User: The target is the plant transcription elongation factor SPT4 homolog 1: MGEAPAQIPTSFGHELRACLRCRLVKTYDQFRDSGCENCPFFKIEDDHERIVDVTTPNFNGIISMMDPRRSWAARWLRIGKFAPGCYTLAVSEALPEEMQFICQQARVQYVPPKRI

The starting binder is a nanobody, numbered sequentially along its chain: QVQLVESGGGLVQAGGSLRLACIASGRTDSIKTMAWFRQAPGKEREFVAAIYWRSGTTYYGESVKGRFTISRDNAKNTVYLQMNRLKPEDTAVYFCAARVGSKNSMGGTTSFEFWGQGTQVTVSS

Structure prediction before any mutation:
Amino acid sequence: MGEAPAQIPTSFGHELRACLRCRLVKTYDQFRDSGCENCPFFKIEDDHERIVDVTTPNFNGIISMMDPRRSWAARWLRIGKFAPGCYTLAVSEALPEEMQFICQQARVQYVPPKRI
Amino acid sequence: QVQLVESGGGLVQAGGSLRLACIASGRTDSIKTMAWFRQAPGKEREFVAAIYWRSGTTYYGESVKGRFTISRDNAKNTVYLQMNRLKPEDTAVYFCAARVGSKNSMGGTTSFEFWGQGTQVTVSS
């Protein structure tokens, strides 16, 4: 049952943000109202500070991925196990360290962007 | 800059309780999160608990969930760790840590930059 689609951005002209862990793209309001569908353990609903900590407006590229389990592109982007939805090709910021530990506790993978 | 001082460590029998405190001073208005970590001899440092300073939202490591409670008193710039039902495996040096600023706009980091000196907790069987 965990493969239900994530929300699709309601407008690409409004503030879009990408999850720093799974790269799901939604509007700020969608993250505020429903959080990240792939990362419920971040507990970001209704909390501006945590939304800003685990999402970024600074991302590159968007792809719509409606069947990530059967897509070679999804495997290259490391989203094959995530819900169908809109995803960014890249983010340039890392998760805050406490959120990285929370990923470890949830036994989910986190791959930081390449940085110094 | 933030200075952190831990207290409350000591020797306790298995099944007992201790309460650690971490007092923050300096630019405490910049604190985003406070956390407790621990390190036992010969082991890597382990995440114990974290708290968001403004909202009070808490997160726990699996080995301590249900037994430890992190809390804060913003008026005293203090974070606490209430440790109940202690086990010999909880024996370690416990460190308080702080992450400051925003990762996006304030020159803050994604890492815990400020650390206390550590306080020893020893649980005898």
């Amino acid at each position: 049952m965990g493969e239900a689609p994530a929300q699709i951005p309601t407008s690409f002209g409004h503030e879009l943000r990408a999850c720093l862990r799974c790269r799901l793209v939604k509007t700020y309001d969608q993250f505020r109202d429903s959080g990240c569908e792939n990362c419920p353990f971040f507990k970001i609903e209704d909390d501006h500070e945590r939304i800003v900590d685990v999402t970024t407006p600074n991302f590159n590229g968007i792809i719509s991925m409606m069947d990530p389990r059967r897509s070679w592109a999804a495997r290259w982007l490391r989203i094959g196990k995530f819900a169908p939805g809109c995803y960014t090709l890249a983010v340039s910021e890392a998760l805050p360290e406490e959120m990285q530990f929370i990923c470890q506790q949830a036994r989910v993978q986190y791959v930081p962007p390449k940085r110094i | 800059q933030v200075q952190l001082v831990e207290s409350g460590g000591g020797l306790v029998q298995a099944g007992g309780s201790l309460r650690l405190a971490c007092i923050a001073s300096g630019r405490t208005d910049s604190i985003k999160t406070m956390a407790w970590f621990r390190q036992a001899p010969g082991k890597e440092r382990e995440f114990v608990a974290a708290i968001y300073w403004r909202s009070g939202t808490t997160y726990y490591g699996e080995s301590v969930k249900g037994r430890f409670t992190i809390s804060r008193d913003n008026a005293k710039n203090t974070v606490y760790l209430q440790m109940n039902r202690l086990k010999p495996e909880d024996t370690a040096v416990y460190f308080c840590a702080a992450r400051v600023g925003s990762k996006n706009s304030m020159g803050g980091t994604t890492s815990f930059e400020f650390w206390g000196q550590g306080t020893q907790v020893t649980v005898s069987s």

How does it sit?

Expert: Every structure and binding change here is a computed prediction, unconfirmed by measurement. The binder's CDR1 and CDR2 meet a charged target helix: Lys32 and Arg54 pair with its Glu49, Ser55 and Thr57 hydrogen-bond to its Arg50, and Tyr52 to its Asp53. In CDR3, Arg99 bridges the target's Asp53 and Glu98, while Thr110 and Phe112 hold its Glu97 through their backbones. Framework Phe37 and Phe47 cover the target's Phe101. This design is the first reference.

User: Do phenylalanine in place of Tyr52 and asparagine in place of Thr110 make a better binder?

Expert: No, a worse one is predicted. Without its hydroxyl, Phe52 cannot bond to the target's Asp53, and Ser55 releases the target's Arg50. Asn110 trades packing on the target's Leu95 and Pro96 for a bond to Ala94's backbone. Either edit could be responsible.

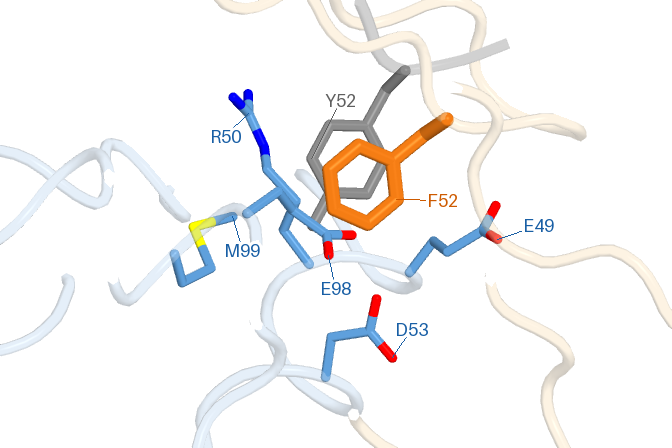
Phenylalanine in place of Tyr52 near the target's Arg50 and Asp53, with the old side chain gray, the new orange and target residues blue. Only one of the repeated predictions is pictured each time, with dashes for its possible hydrogen bonds; the text goes by what most predictions agree on, which may be fewer bonds.

User: Up, down or flat: phenylalanine in place of Tyr52, with histidine in place of CDR3's Asn104?

Expert: Sharply down, by prediction. The same bonds to the target's Asp53 and Arg50 vanish, as does Tyr59's to the backbone of target Phe42. His104 settles against the target's Pro57, apparently too little to compensate.

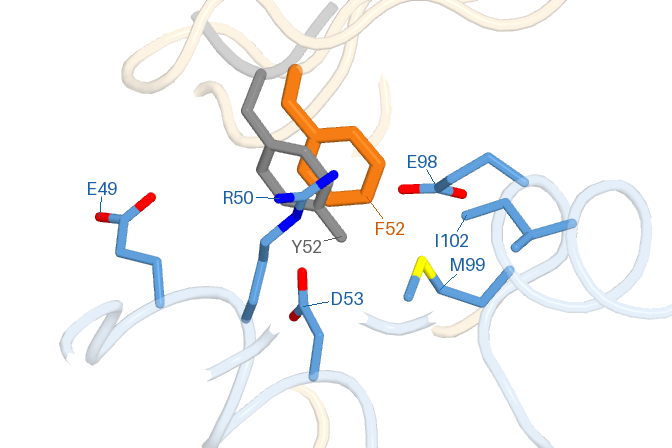
Phenylalanine in place of Tyr52 among the target's Glu49, Arg50, Asp53 and Met99.

User: Is the binder weaker or stronger with arginine in place of Lys32, tyrosine in place of Thr33 and phenylalanine in place of Tyr59?

Expert: Much weaker, the model suggests, with no reliable placement. Thr33 normally bonds to the target's Glu98, where a ring may not fit, and Phe59 lacks a hydroxyl for the target's Phe42 backbone. Both explanations are guesses.

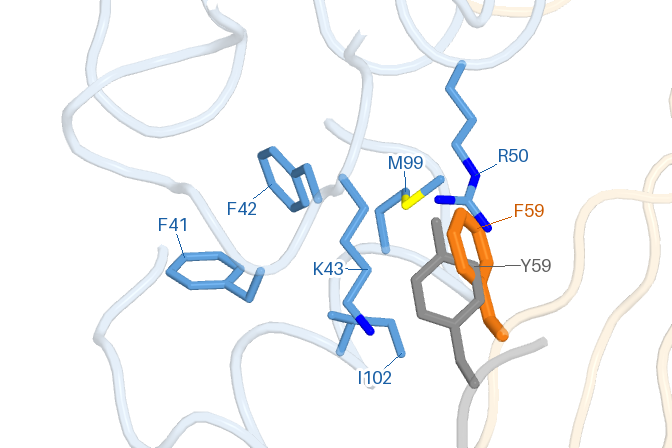
Phenylalanine in place of Tyr59 beside the target's Phe42, Lys43 and Ile102.

User: Is affinity likely to rise or fall with phenylalanine in place of Tyr52, glutamine in place of Arg54 and isoleucine in place of Phe112?

Expert: A steep fall is expected, and the complex is too uncertain to read. The edits remove a hydroxyl facing the target's Asp53, a charge facing Glu49 and a ring lying on Glu97 and Glu98, plausibly weakening several anchors together.

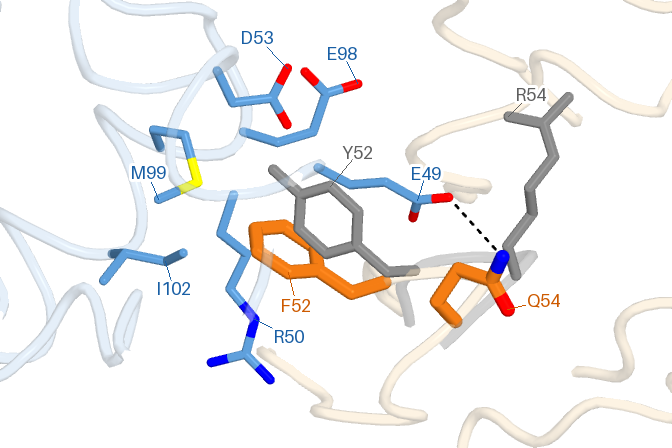
Phenylalanine in place of Tyr52 and glutamine in place of Arg54 near the target's Glu49 and Asp53.

User: Tighter, looser or the same with proline in place of Ser105 and glycine in place of Met106?

Expert: About the same, as computed. Neither original CDR3 residue holds the target steadily, nor does Pro105, and Gly106 only grazes its Arg17, Pro57 and Glu93. The reference stays.

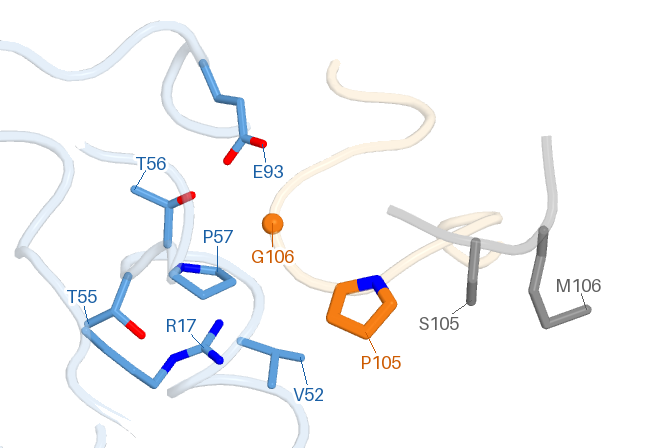
Proline in place of Ser105 and glycine in place of Met106 near the target's Arg17, Pro57 and Glu93, with the old binder overlaid on the new pose.

User: Do threonine in place of Tyr52, asparagine in place of Ser55 and methionine in place of Phe112 improve it?

Expert: No, modelled binding worsens. Small Thr52 keeps only the target's Arg50, Asn55 turns to its Asp47, and Met112 stops packing on its Glu97. The target's Arg50 also loses the binder's Thr57 and lies near the binder's Arg99, where like charges may repel.

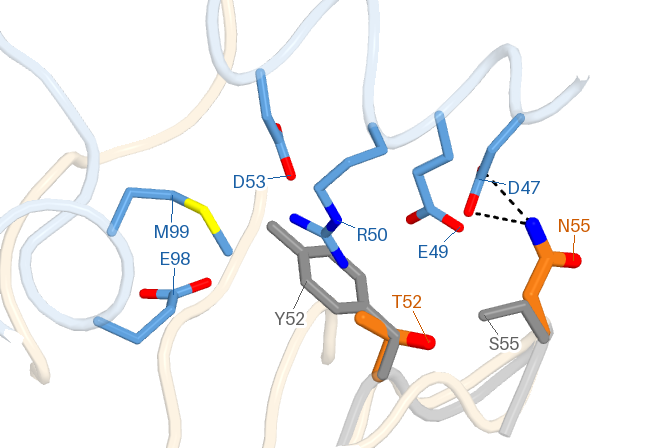
Threonine in place of Tyr52 and asparagine in place of Ser55 near the target's Asp47 and Arg50.

User: Which way does binding go with aspartate in place of Thr58, arginine in place of Asn104 and phenylalanine in place of Thr110?

Expert: Up, by prediction, making this the new reference. Arg104 forms a salt bridge with the target's Glu93, which asparagine only brushed. Asp58, in CDR2, bonds through its backbone to the target's Lys43. Phe110 rests on the target's Pro96, keeping the backbone bond to Glu97. Added charge pairing may help, but no edit can take sole credit.

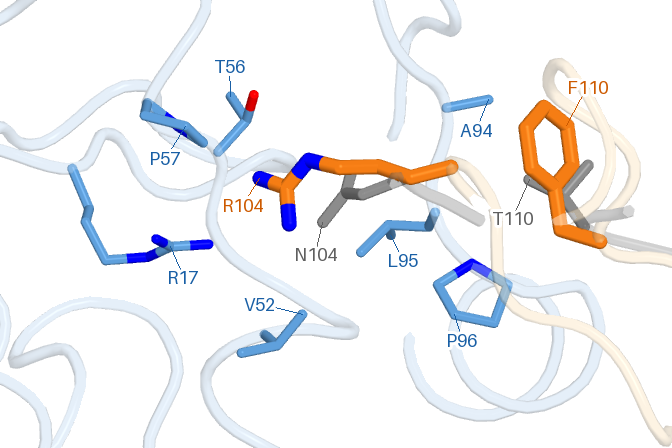
Arginine in place of Asn104 and phenylalanine in place of Thr110 near the target's Pro57, Leu95 and Pro96.

User: Weaker or stronger with tryptophan in place of Tyr52, glutamate in place of Thr57 and valine in place of Phe110?

Expert: Far weaker, it appears from the model. Trp52 reaches the target's Ile102 but misses Asp53. Glu57 pairs with the target's Lys43 yet drops the hydrogen bond to Arg50, Asp58 releases that lysine, and Val110 leaves the target's Pro96. The new contacts seem poor substitutes.

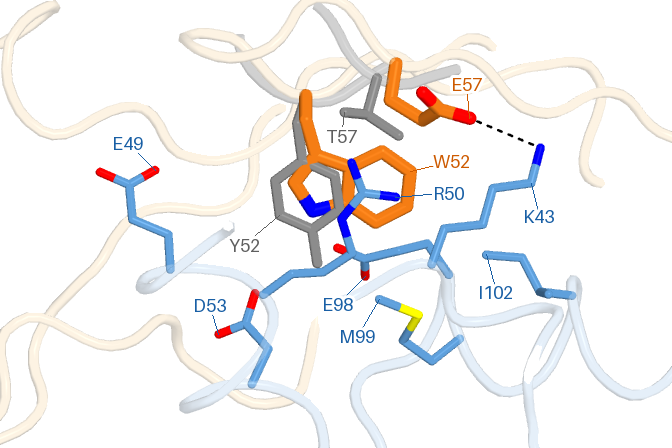
Tryptophan in place of Tyr52 and glutamate in place of Thr57 near the target's Lys43, Arg50 and Asp53.

User: Should affinity grow or shrink with lysine in place of Ser55, glutamate in place of Lys103 and valine in place of Phe112?

Expert: It is expected to shrink greatly, and no dependable arrangement emerges. Lys55 puts positive charge where serine bonded to the target's Arg50, perhaps repelling it, and Val112 offers its Glu97 and Glu98 less surface. Lys103 had no lasting contact.

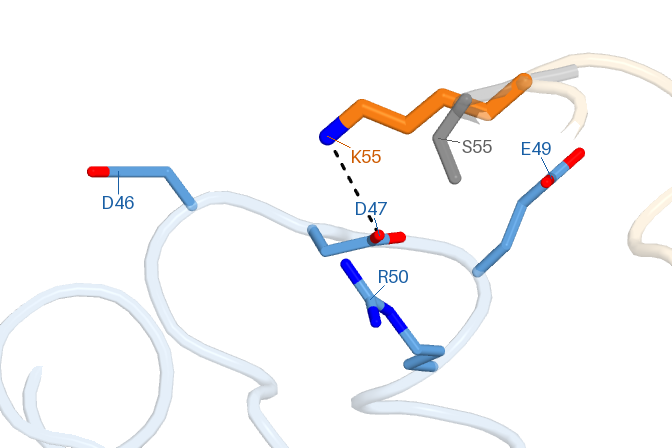
Lysine in place of Ser55 near the target's Asp47, Glu49 and Arg50.

User: What is the verdict on tryptophan in place of Tyr52 and leucine in place of Arg104?

Expert: Much looser, as computed. Trp52 does bond to the target's Asp53 here, so that bond alone seems insufficient. Uncharged Leu104 forfeits the salt bridge to the target's Glu93, and Ser55 again loses the target's Arg50.

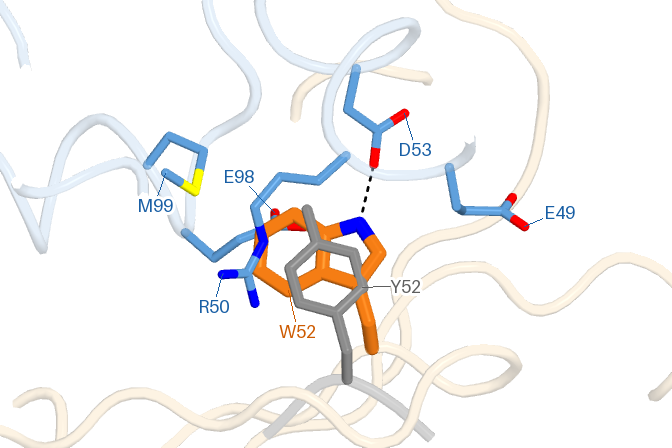
Tryptophan in place of Tyr52 beside the target's Arg50, Asp53 and Met99.

User: Is it a better binder with arginine in place of Ala50 and phenylalanine in place of Arg104?

Expert: No, far worse by prediction, with its position unresolved. CDR2's Ala50 sits just at the target's Glu98, possibly leaving no room for arginine despite the favorable charge. Phe104 cannot pair with the target's Glu93.

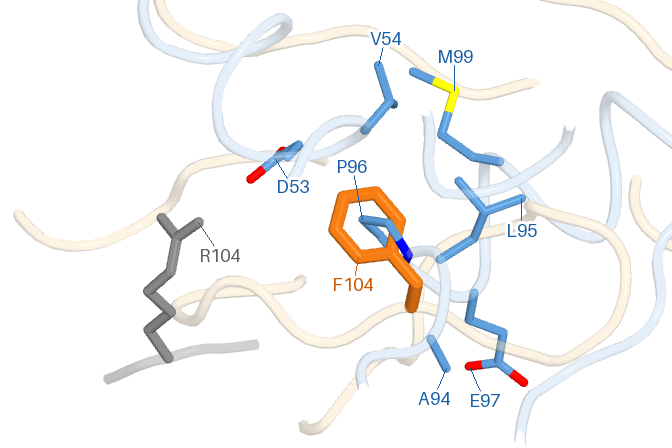
Phenylalanine in place of Arg104 near the target's Ala94, Leu95 and Pro96, with the variant overlaid on the earlier pose.

User: Up, down or flat for tyrosine in place of Ser55 and alanine in place of Thr57?

Expert: Far down in the prediction, which finds no trustworthy fit. Both small hydroxyl residues bonded to the target's Arg50. Alanine has no hydroxyl, and tyrosine probably holds its own too far out.

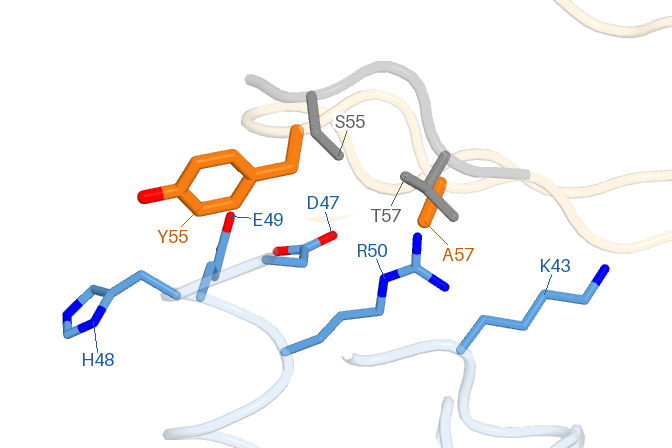
Tyrosine in place of Ser55 and alanine in place of Thr57 around the target's Arg50.

User: Do isoleucine in place of Tyr52, alanine in place of Asp58 and methionine in place of Phe110 give a weaker or stronger partner?

Expert: A much weaker one is predicted, without a clear docking position. Ile52 lacks the ring and hydroxyl that met the target's Arg50 and Asp53, and Met110 removes the ring on its Pro96. Asp58 bonded through its backbone, so alanine's effect is unclear.

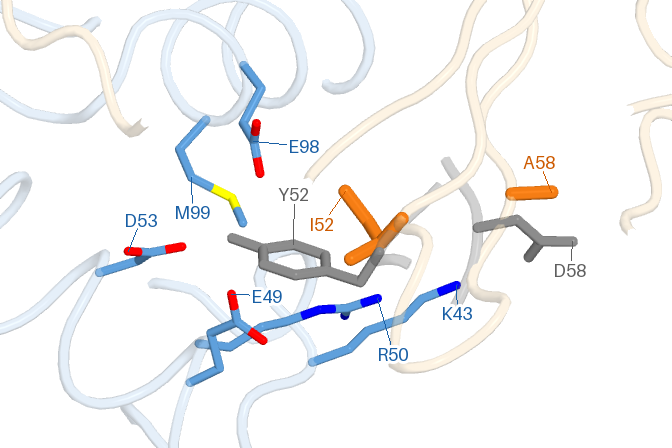
Isoleucine in place of Tyr52 and alanine in place of Asp58 near the target's Lys43, Arg50 and Asp53.

User: Would arginine in place of Thr57 and leucine in place of Ser111 gain or lose affinity?

Expert: A large loss is expected, and the placement is uncertain. Thr57 lies against the target's Lys43 and Arg50, where a long, positive side chain probably fits badly. CDR3's Ser111 only skimmed the target's Glu97.

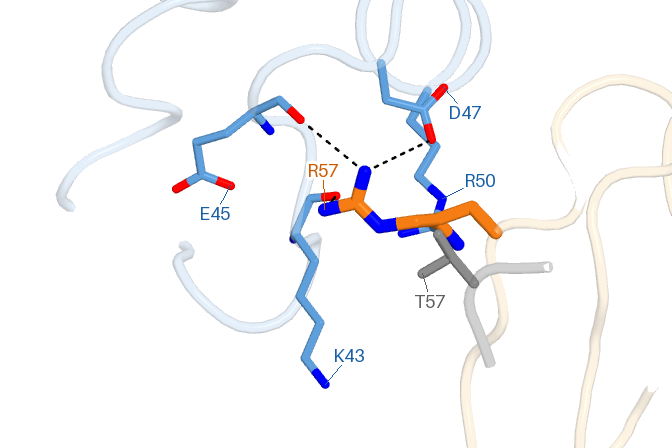
Arginine in place of Thr57 near the target's Lys43 and Arg50.

User: Tighter, looser or the same with proline in place of Tyr52, glycine in place of Ser55 and histidine in place of Phe112?

Expert: Far looser in the model, with no convincing complex. CDR2 loses the side chains bonding to the target's Asp53 and Arg50, and proline and glycine may reshape the loop. How His112 suits the target's Glu97 cannot be told.

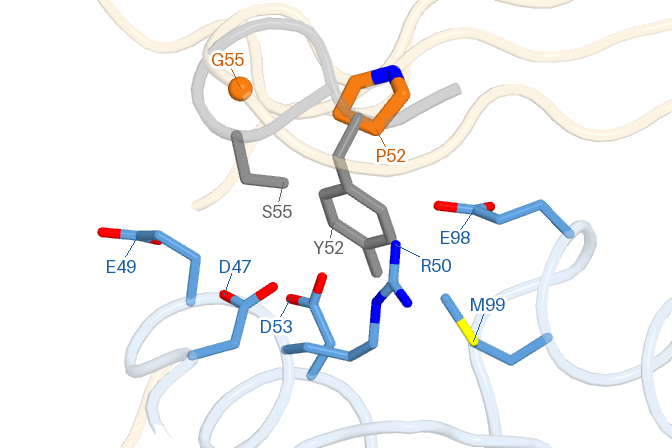
Proline in place of Tyr52 and glycine in place of Ser55 near the target's Arg50 and Asp53.

User: Do arginine in place of Lys32 and arginine in place of Ser111 make a better binder?

Expert: Yes, by prediction, and this becomes the reference. Lys32 paired only with the target's Glu49, whereas arginine's broader charged tip also reaches Asp53. Arg111 packs on the target's Glu97, and Arg54 regains its bridge to the target's Glu49. Both edits plausibly suit this acidic surface. Arg32 also featured in an earlier losing step, where its companion edits now look the likelier cause.

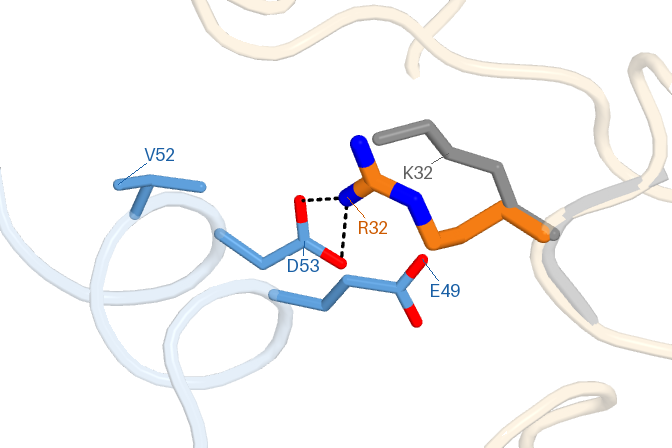
Arginine in place of Lys32 beside the target's Glu49, Val52 and Asp53.

User: Which direction for lysine in place of Arg54 and aspartate in place of Thr57?

Expert: Sharply down, as computed. Lys54 still touches the target's Glu49 but loses the salt bridge. Asp57 pairs with the target's Arg50 yet approaches its Asp47, a likely repulsion, and Ser55 loses its hydrogen bond.

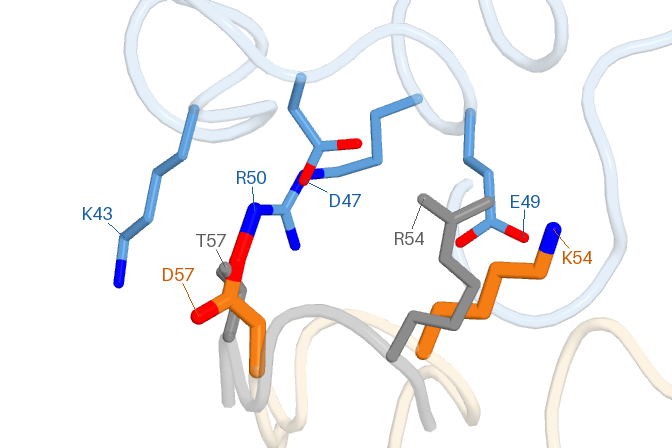
Lysine in place of Arg54 and aspartate in place of Thr57 near the target's Asp47, Glu49 and Arg50.

User: Which design is best overall?

Expert: The one carrying Arg32, Asp58, Arg104, Phe110 and Arg111: QVQLVESGGGLVQAGGSLRLACIASGRTDSIRTMAWFRQAPGKEREFVAAIYWRSGTDYYGESVKGRFTISRDNAKNTVYLQMNRLKPEDTAVYFCAARVGSKRSMGGTFRFEFWGQGTQVTVSS

It is predicted to bind better than the start, with moderate confidence in the interface. Arg104's salt bridge and Phe110's packing do not persist in this model, so both are less certain.

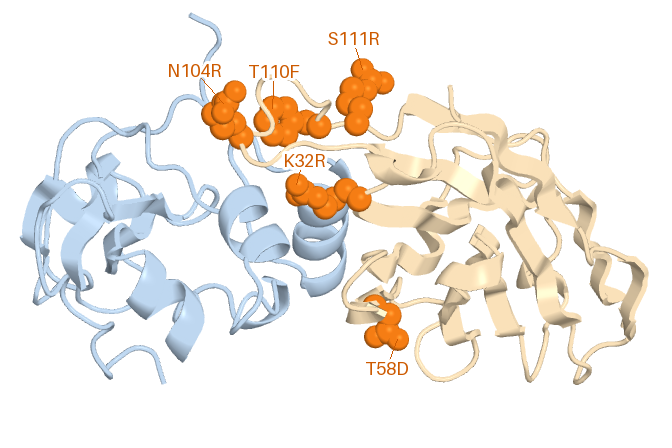
The final complex, with the target pale blue, the binder pale orange and changed side chains as orange spheres.

User: What does this target want from a binder?

Expert: The predictions favor arginines at binder positions 32, 54 and 99 facing the target's Glu49, Asp53 and Glu98, and perhaps at 104 and 111 near its Glu93 and Glu97. They favor Tyr52 bonding to the target's Asp53, small hydroxyl residues at 55 and 57 for its Arg50 and at 33 for its Glu98, and Tyr59 reaching its Phe42 backbone. Aromatic Phe37 and Phe47 cover the target's Phe101, while binder positions 110 and 112 hold its Glu97 through their backbones.

Since edits always came in groups, individual preferences remain inferences. The predictions argue against replacing Tyr52 or Phe112, putting bulk or charge at binder positions 55 and 57, and gaining a new contact at the cost of the hydrogen bonds around the target's Arg50.